The binder covered a surface of a streptococcal DUF1934 domain-containing protein made mostly of β-strands, together with several adjoining loops. Hydrophobic side chains lay there among polar and charged ones. All structures and binding effects described here were predicted by computation, and none was measured.

The target sequence was: MDIHLRNEIDLDGQIEVVDQQFQVEVKEKDGNLYLIYSNDEAEKVVIKCDEEELVMTRFSTPKSIMRFISGKEAIVTIPTPLGIQHFVTDTKRYQLNRSDQSVQLQYELKGLENQQLFASYDLEISWK

The starting binder, a nanobody (VHH), was: QVQLVESGGGLVQAGGSLRLSCAASGFTLRISIVWWYRQAPGKEREWVAAINVPRGRTWYADSVKGRFTISRDNAKNTVYLQMNSLKPEDTAVYYCNVNDFNNGPGPRDYWGQGTQVTVSA

Predicted starting complex, target first:
Amino acid sequence: MDIHLRNEIDLDGQIEVVDQQFQVEVKEKDGNLYLIYSNDEAEKVVIKCDEEELVMTRFSTPKSIMRFISGKEAIVTIPTPLGIQHFVTDTKRYQLNRSDQSVQLQYELKGLENQQLFASYDLEISWK
Amino acid sequence: QVQLVESGGGLVQAGGSLRLSCAASGFTLRISIVWWYRQAPGKEREWVAAINVPRGRTWYADSVKGRFTISRDNAKNTVYLQMNSLKPEDTAVYYCNVNDFNNGPGPRDYWGQGTQVTVSA
């Protein structure tokens, strides 16, 4: 079974498309869907999602955790030698379709105390 | 393969200038925040400057404001740190750090190996 991640990234009006495919293990427990794969740097990635939110954990050193909450902002934190760096995901649209085996995610990534927009994303995740 | 390579370090007299480079390969810096950190012997690593590459916005530590300038060259996939009016207390290994938002919904964190800057009195 393969996971397909297609991310359309808007950089000040210029669109970049990142399109990735990996082998995936799919599990379901207590209403949560788990998508487990290894990325192109051989790091384990776990996506945990339901109808309200998606959490992506990348097992790098240190690990990276992204959270997307339907219609809301969520904080992403990165430990650094000088303290924690804060980014915010502002999820404008989130749709899990269990029958189609897909997630659609539209979000903005903002960071640093002043809410500066870094980029806008249209991410489609599918597995089949 | 993802790689960050710092260059441009060296020995310089106080009051002099150096330009450091942080060149990326295996990914584009276009959707990145690039940080410069430094670490002097026996001290903790400290933040120096940052740039939001998509928007070009910059930030500086108080100790370097007015002397250091961070900039980008997207065509060369490189970020620079122009260091002017150097002081002996600027002596350190300088590291670039990249928060990369290109490949996936979350940031990747990359560090270069560092470049030595030595400022003599």
């Amino acid at each position: 079974m393969d996971i397909h991640l297609r991310n359309e990234i808007d950089l000040d009006g210029q669109i970049e498309v990142v399109d990735q495919q990996f082998q995936v293990e799919v599990k379901e427990k207590d209403g949560n869907l788990y998508l487990i794969y290894s990325n192109d740097e051989a790091e384990k990635v776990v996506i945990k999602c339901d109808e309200e939110e998606l959490v992506m954990t990348r097992f790098s050193t240190p690990k990276s955790i992204m959270r997307f909450i339907s219609g809301k902002e969520a904080i992403v934190t990165i430990p650094t030698p000088l303290g924690i760096q804060h980014f915010v995901t502002d999820t404008k649209r989130y749709q899990l379709n269990r029958s189609d085996q897909s997630v659609q995610l539209q979000y903005e990534l903002k960071g640093l105390e002043n809410q500066q927009l870094f980029a806008s994303y249209d991410l489609e995740i599918s597995w089949k | 393969q993802v790689q960050l390579v710092e260059s441009g370090g060296g020995l310089v007299q106080a009051g002099g200038s150096l330009r450091l480079s942080c060149a990326a390969s295996g990914f584009t810096l276009r959707i990145s925040i690039v940080w410069w950190y430094r670490q002097a012997p026996g001290k903790e690593r400290e933040w120096v400057a940052a740039i939001n590459v998509p928007r070009g916005r910059t930030w500086y530590a108080d100790s370097v404001k007015g002397r250091f300038t961070i900039s980008r060259d997207n065509a060369k996939n490189t970020v620079y740190l122009q260091m002017n009016s150097l002081k002996p207390e600027d002596t350190a290994v300088y590291y670039c750090n990249v928060n990369d938002f290109n490949n996936g919904p979350g940031p990747r964190d990359y560090w270069g190996q560092g470049t030595q800057v030595t400022v003599s009195a």

Residues are numbered sequentially along each chain, without an antibody numbering scheme. Each mutant was made from the best design so far, called the current lead, and compared with it.

The mutation P105K replaced a proline in the binder's CDR3 that rested against the target's Met56, Phe68 and Leu123 and made a backbone hydrogen bond to Tyr107. Predicted binding was reduced, and the starting design remained the current lead. The mutant could not be placed reliably on the target, so its contacts are unknown. A flexible, charged lysine was probably a poor substitute for a rigid ring in hydrophobic surroundings.

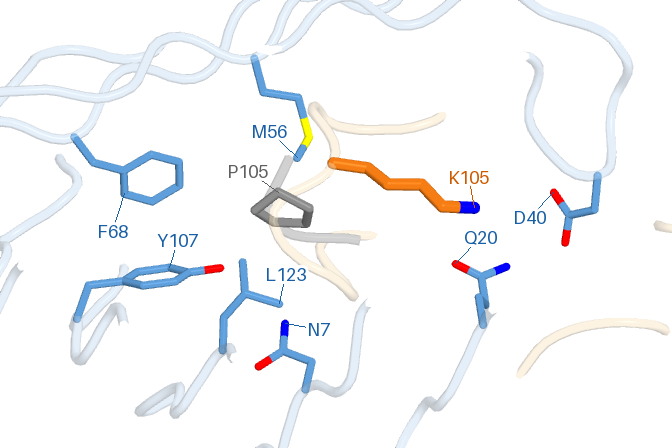
P105K is shown with the old side chain in gray, the new one in orange and target residues in blue, including Met56, Phe68, Tyr107 and Leu123. Only one of the repeated predictions is pictured each time, with dashes for its possible hydrogen bonds; the discussion ignores those that don't recur across predictions.

N99Q lengthened a CDR3 side chain that lay against the target's Phe87. This mutant scored above the current lead in the calculation and replaced it. Gln99 only grazed the target's Ile78, Pro79 and Thr80. Elsewhere, the binder's Asn103 gained a hydrogen bond to Gln20, while its Ile33 left Phe87 and its Pro107 left Met66. The benefit may have come from a resettling of the loop, since the glutamine's own contacts explained little.

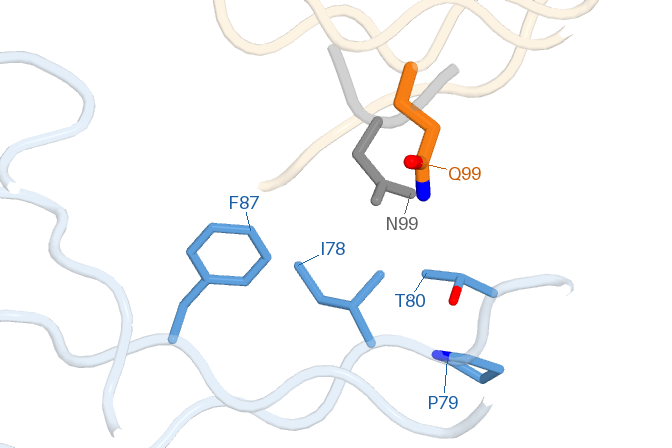
N99Q is shown with target residues Ile78, Pro79, Thr80 and Phe87.

N102R changed a CDR3 asparagine that made only marginal contact with the target's Ile9 and Val18. Computed binding went up by a large margin, and the current lead now carried both N99Q and N102R. Arg102 lay against Ile9, although the binder's Ile31 lost contact with Phe118. No salt bridge appeared for the arginine, so its long aliphatic stem, covering a hydrophobic strand residue, may have mattered more than its charge.

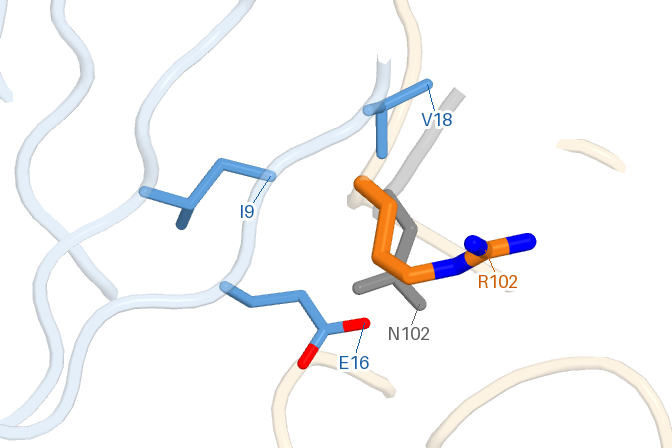
N102R is shown with target residues Ile9, Glu16 and Val18.

In CDR1, T28I altered a threonine that touched the target's Glu16. The mutant underperformed in silico and was set aside. Ile28 kept the contact with Glu16, and the binder's Arg30 gained one with Leu11. A purely hydrocarbon side chain was perhaps a less suitable neighbor for a carboxylate than one bearing a hydroxyl.

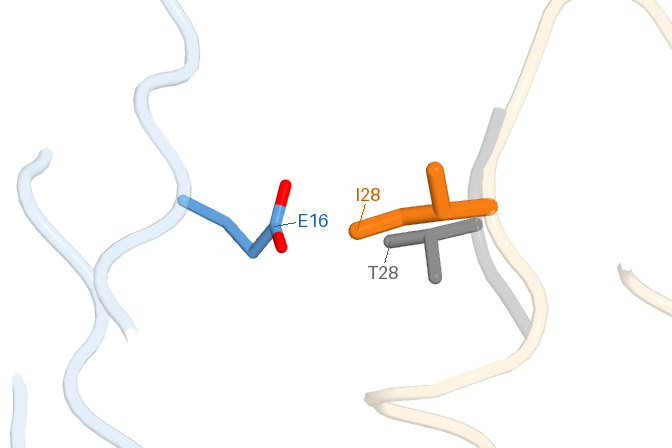
T28I is shown with target residue Glu16.

S32N enlarged a CDR1 serine at the fringe of the target's Phe118. The calculation strongly disfavored it. Asn32 was just as peripheral, but contacts changed around it. The binder's Arg30 reached Leu11 and the backbone of Gln14, and its Ile31 regained Phe118. Meanwhile Thr28 left Glu16, Pro105 left Met66 and Arg108 lost its salt bridge to Glu41. The cost therefore seemed indirect, possibly arising through the shape of CDR1.

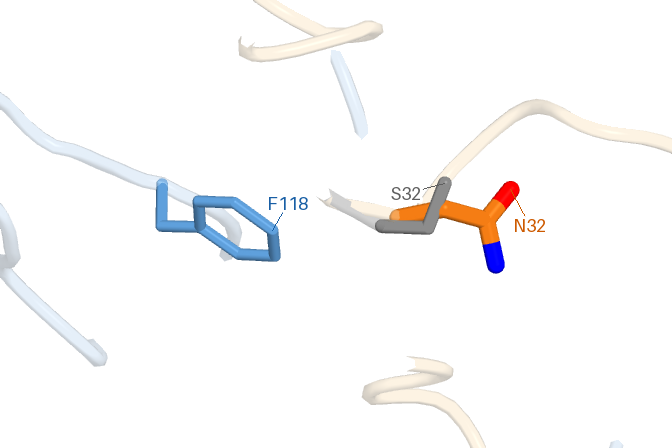
S32N is shown with target residue Phe118.

R55Y exchanged a CDR2 arginine that formed a salt bridge with the target's Asp12, leaned on Gln116 and hydrogen-bonded to the backbone of Leu117. Computed binding went down, and the arginine stayed. Tyr55 lay along Gln116, Leu117 and Phe118, with hydrogen bonds to the backbones of Leu117 and Phe118, and the binder's Ile31 also met Phe118. However, the Asp12 salt bridge disappeared, as did the one between the binder's Arg30 and Glu16. The added aromatic contact apparently did not repay the lost charge pairing.

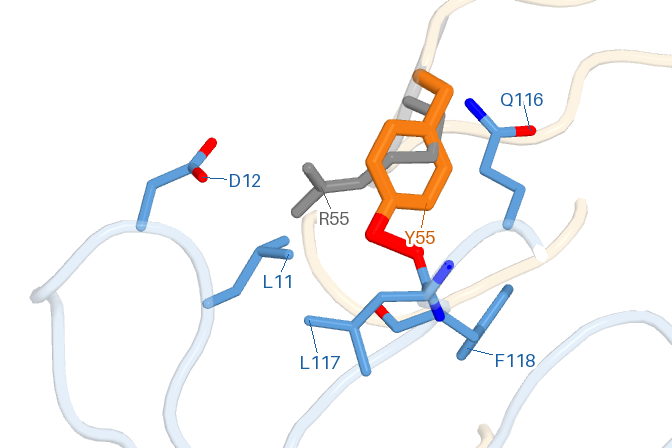
R55Y is shown with target residues Leu11, Asp12, Gln116, Leu117 and Phe118.

P107I replaced a CDR3 proline that touched the target's Ile78 and made a backbone hydrogen bond to Arg58. The mutant scored far below the current lead in the calculation. Ile107 preserved both interactions, so the contacts did not account for the drop. Proline restricts the backbone, and it may have been holding the loop in a suitable shape.

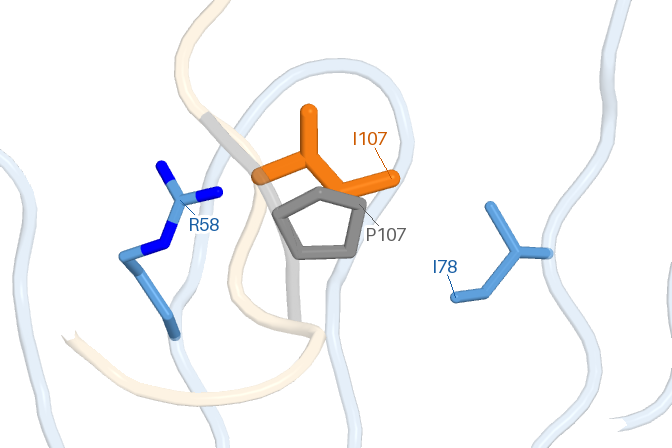
P107I is shown with target residues Arg58 and Ile78.

I31R put a charge in CDR1 where isoleucine had rested on the target's Ile9 and Glu16. Predicted binding was greatly reduced. Arg31 touched Leu11 instead and formed no salt bridge with Glu16. The binder's Trp35 moved from Leu82 to Gln85, Tyr37 left Pro81 and Thr28 left Glu16, while Arg55 and Arg57 gained contacts with Leu117 and Gln116, respectively. The long side chain probably could not fit where isoleucine had covered Ile9.

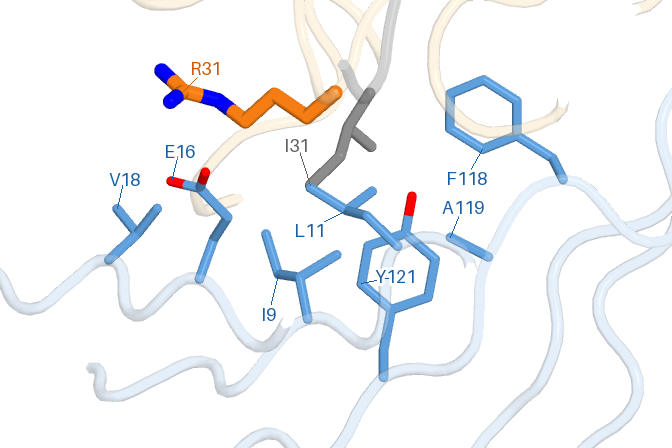
I31R is shown with target residues including Ile9, Leu11, Glu16 and Val18.

I31Y placed an aromatic ring at the same binder position, beside the target's Ile9 and Glu16. It underperformed badly in silico, and Ile31 was retained. The binder shifted on the target, with Tyr31 against Leu11, Gln14 and Glu16. Its Pro105 gained a backbone hydrogen bond to Tyr107, but Thr28 left Glu16, Asn52 left Phe118 and Arg30 lost its hydrogen bond to Gln14. Both larger replacements had given up Ile9, which suggested a site suited to a compact hydrophobic residue.

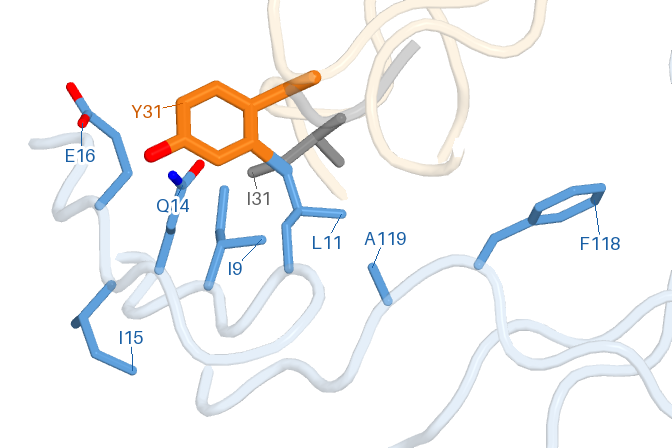
I31Y is shown with target residues including Ile9, Leu11, Gln14 and Glu16.

R108T shortened a CDR3 arginine that formed salt bridges with the target's Asp40 and Glu41 while lying near the positively charged Arg58. This mutation was disfavored by the calculation. Thr108 still touched Glu41, but the salt bridges were gone, along with the close approach of like charges. Attraction to the acidic loop had evidently outweighed any repulsion from Arg58.

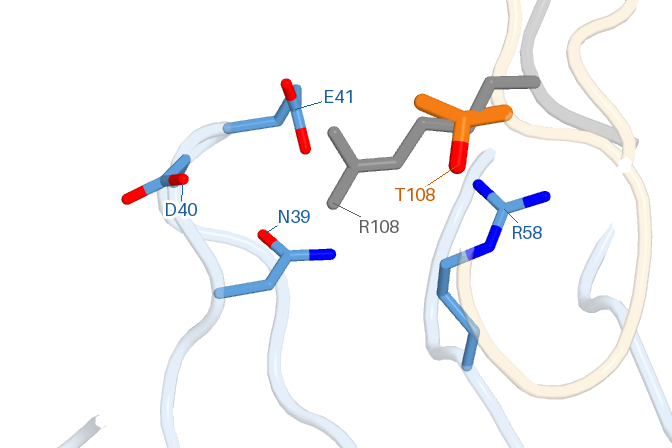
R108T is shown with target residues Asn39, Asp40, Glu41 and Arg58.

S32I offered a branched hydrophobic side chain in place of the CDR1 serine that skirted the target's Phe118. Computed binding went down, and the current lead stood. Ile32 came no more firmly onto Phe118. The binder's Arg102 gained a salt bridge to Glu16, while Thr28 lost its contact there. As with asparagine, extra bulk bought no direct contact and may have disturbed CDR1.

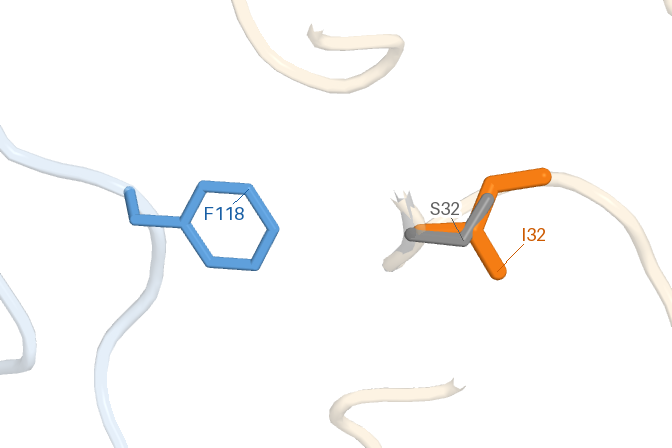
S32I is shown with target residue Phe118.

R102G removed the CDR3 side chain that lay across the target's Ile9. The mutant fell far below the current lead in predicted binding. Gly102 only brushed Ile9 and Val18, much as the original asparagine had. New contacts from the binder's Arg30 to Leu11, and from Arg108 to Glu43 and Arg58, did not compensate. Together with N102R, this pointed to the value of covering Ile9, though glycine may also have loosened the loop.

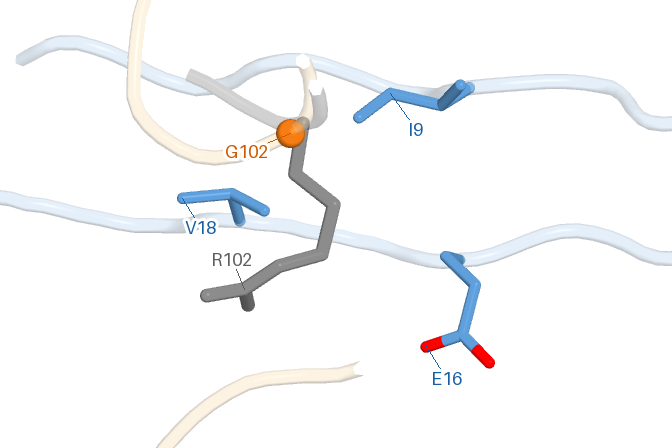
R102G is shown with target residues Ile9, Glu16 and Val18.

F101A took the ring from a CDR3 residue that nestled among the target's Ile78, Phe87, Leu109 and Phe118 and made a backbone hydrogen bond to Tyr121. Computed binding dropped sharply. The modelling gave no dependable arrangement of the complex. Phe101 was probably a central anchor, filling a hydrophobic hollow that a methyl group would leave largely empty.

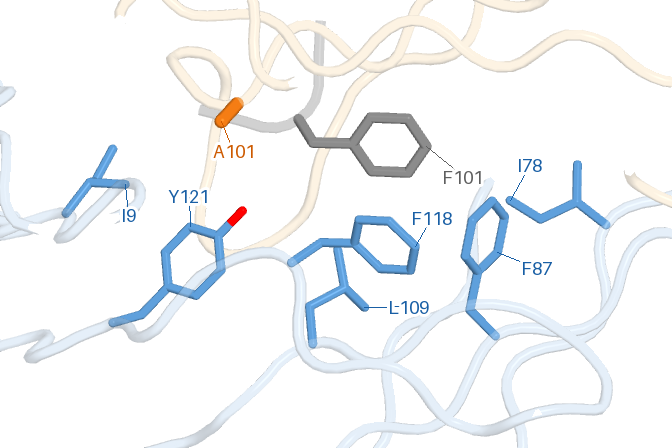
F101A is shown with target residues including Ile78, Phe87, Leu109, Phe118 and Tyr121.

S32W introduced a large indole ring at the CDR1 serine on the edge of the target's Phe118. The calculation disfavored this mutant heavily, and its position on the target was too uncertain to interpret. Polar, aliphatic and aromatic replacements had now all scored below serine, suggesting limited room. Size was not the whole explanation, because asparagine had fared worse than isoleucine.

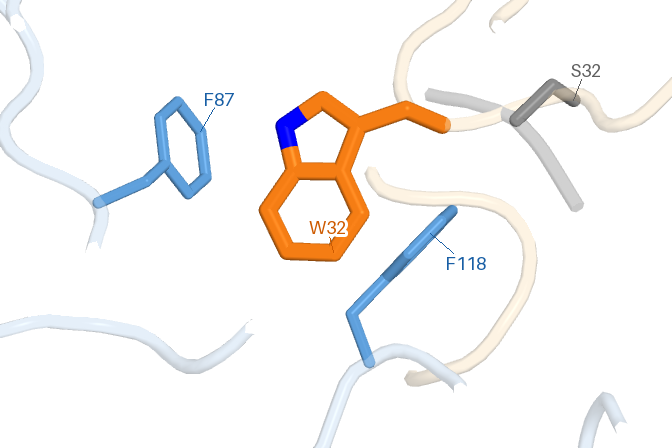
S32W is shown with target residues Phe87 and Phe118.

G104P stiffened CDR3 at a glycine that lay loosely beside the target's Met56 and Met66. Predicted binding was improved, and the mutant became the current lead. Pro104 sat against Met56, Met66, Phe68 and Leu123, much of the patch that Pro105 had occupied in the starting design. The binder's Pro105 added a contact with Ile65, Arg30 added one with Leu11, and Arg102 made a backbone hydrogen bond to Asn7. The ring likely supplied hydrophobic surface while limiting the loop's flexibility.

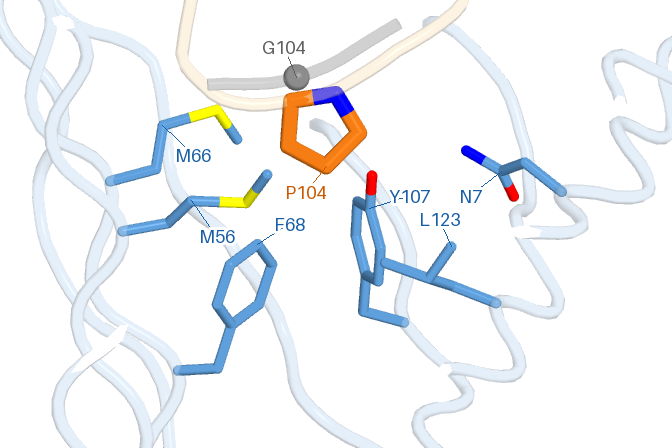
G104P is shown with target residues including Met56, Met66, Phe68 and Leu123.

The best design overall combined N99Q, N102R and G104P, all in CDR3. Its predicted binding was far above that of the starting nanobody, and its interface was modelled with confidence.

Its sequence was: QVQLVESGGGLVQAGGSLRLSCAASGFTLRISIVWWYRQAPGKEREWVAAINVPRGRTWYADSVKGRFTISRDNAKNTVYLQMNSLKPEDTAVYYCNVQDFRNPPGPRDYWGQGTQVTVSA

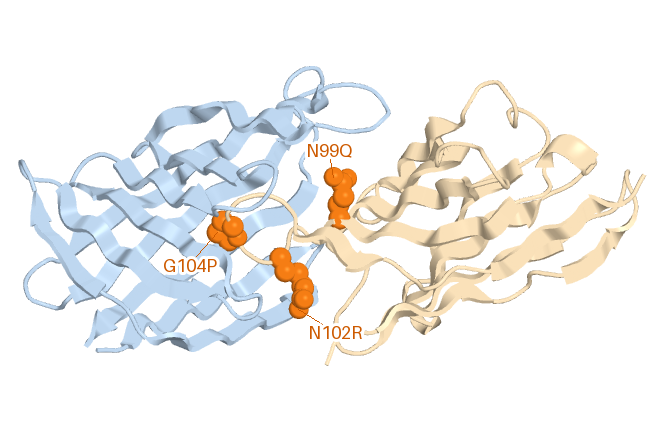
The whole final complex is shown with the target in pale blue, the binder in pale orange and the side chains that differ from the start as orange spheres.

For this target, the predictions favored a binder that covered the hydrophobic strand residues with a well-shaped CDR3. That meant a large aromatic at position 101 for the hollow around the target's Phe87 and Phe118, a long side chain such as arginine at 102 over Ile9, and proline at 104 against the methionine-rich patch. Proline was also preferred at 105 and 107, and glutamine at 99 for less clear reasons. In CDR1, the calculations favored a compact hydrophobe at 31, a small serine at 32 and a polar threonine at 28. Arginines at 55 and 108 suited the target's acidic loops, at Asp12 and at Asp40 and Glu41.

The changes predicted to weaken binding, and so to be avoided, were enlarging binder positions 31 or 32, stripping the side chains from 101 or 102, replacing the CDR3 prolines, and trading salt bridges for neutral contacts.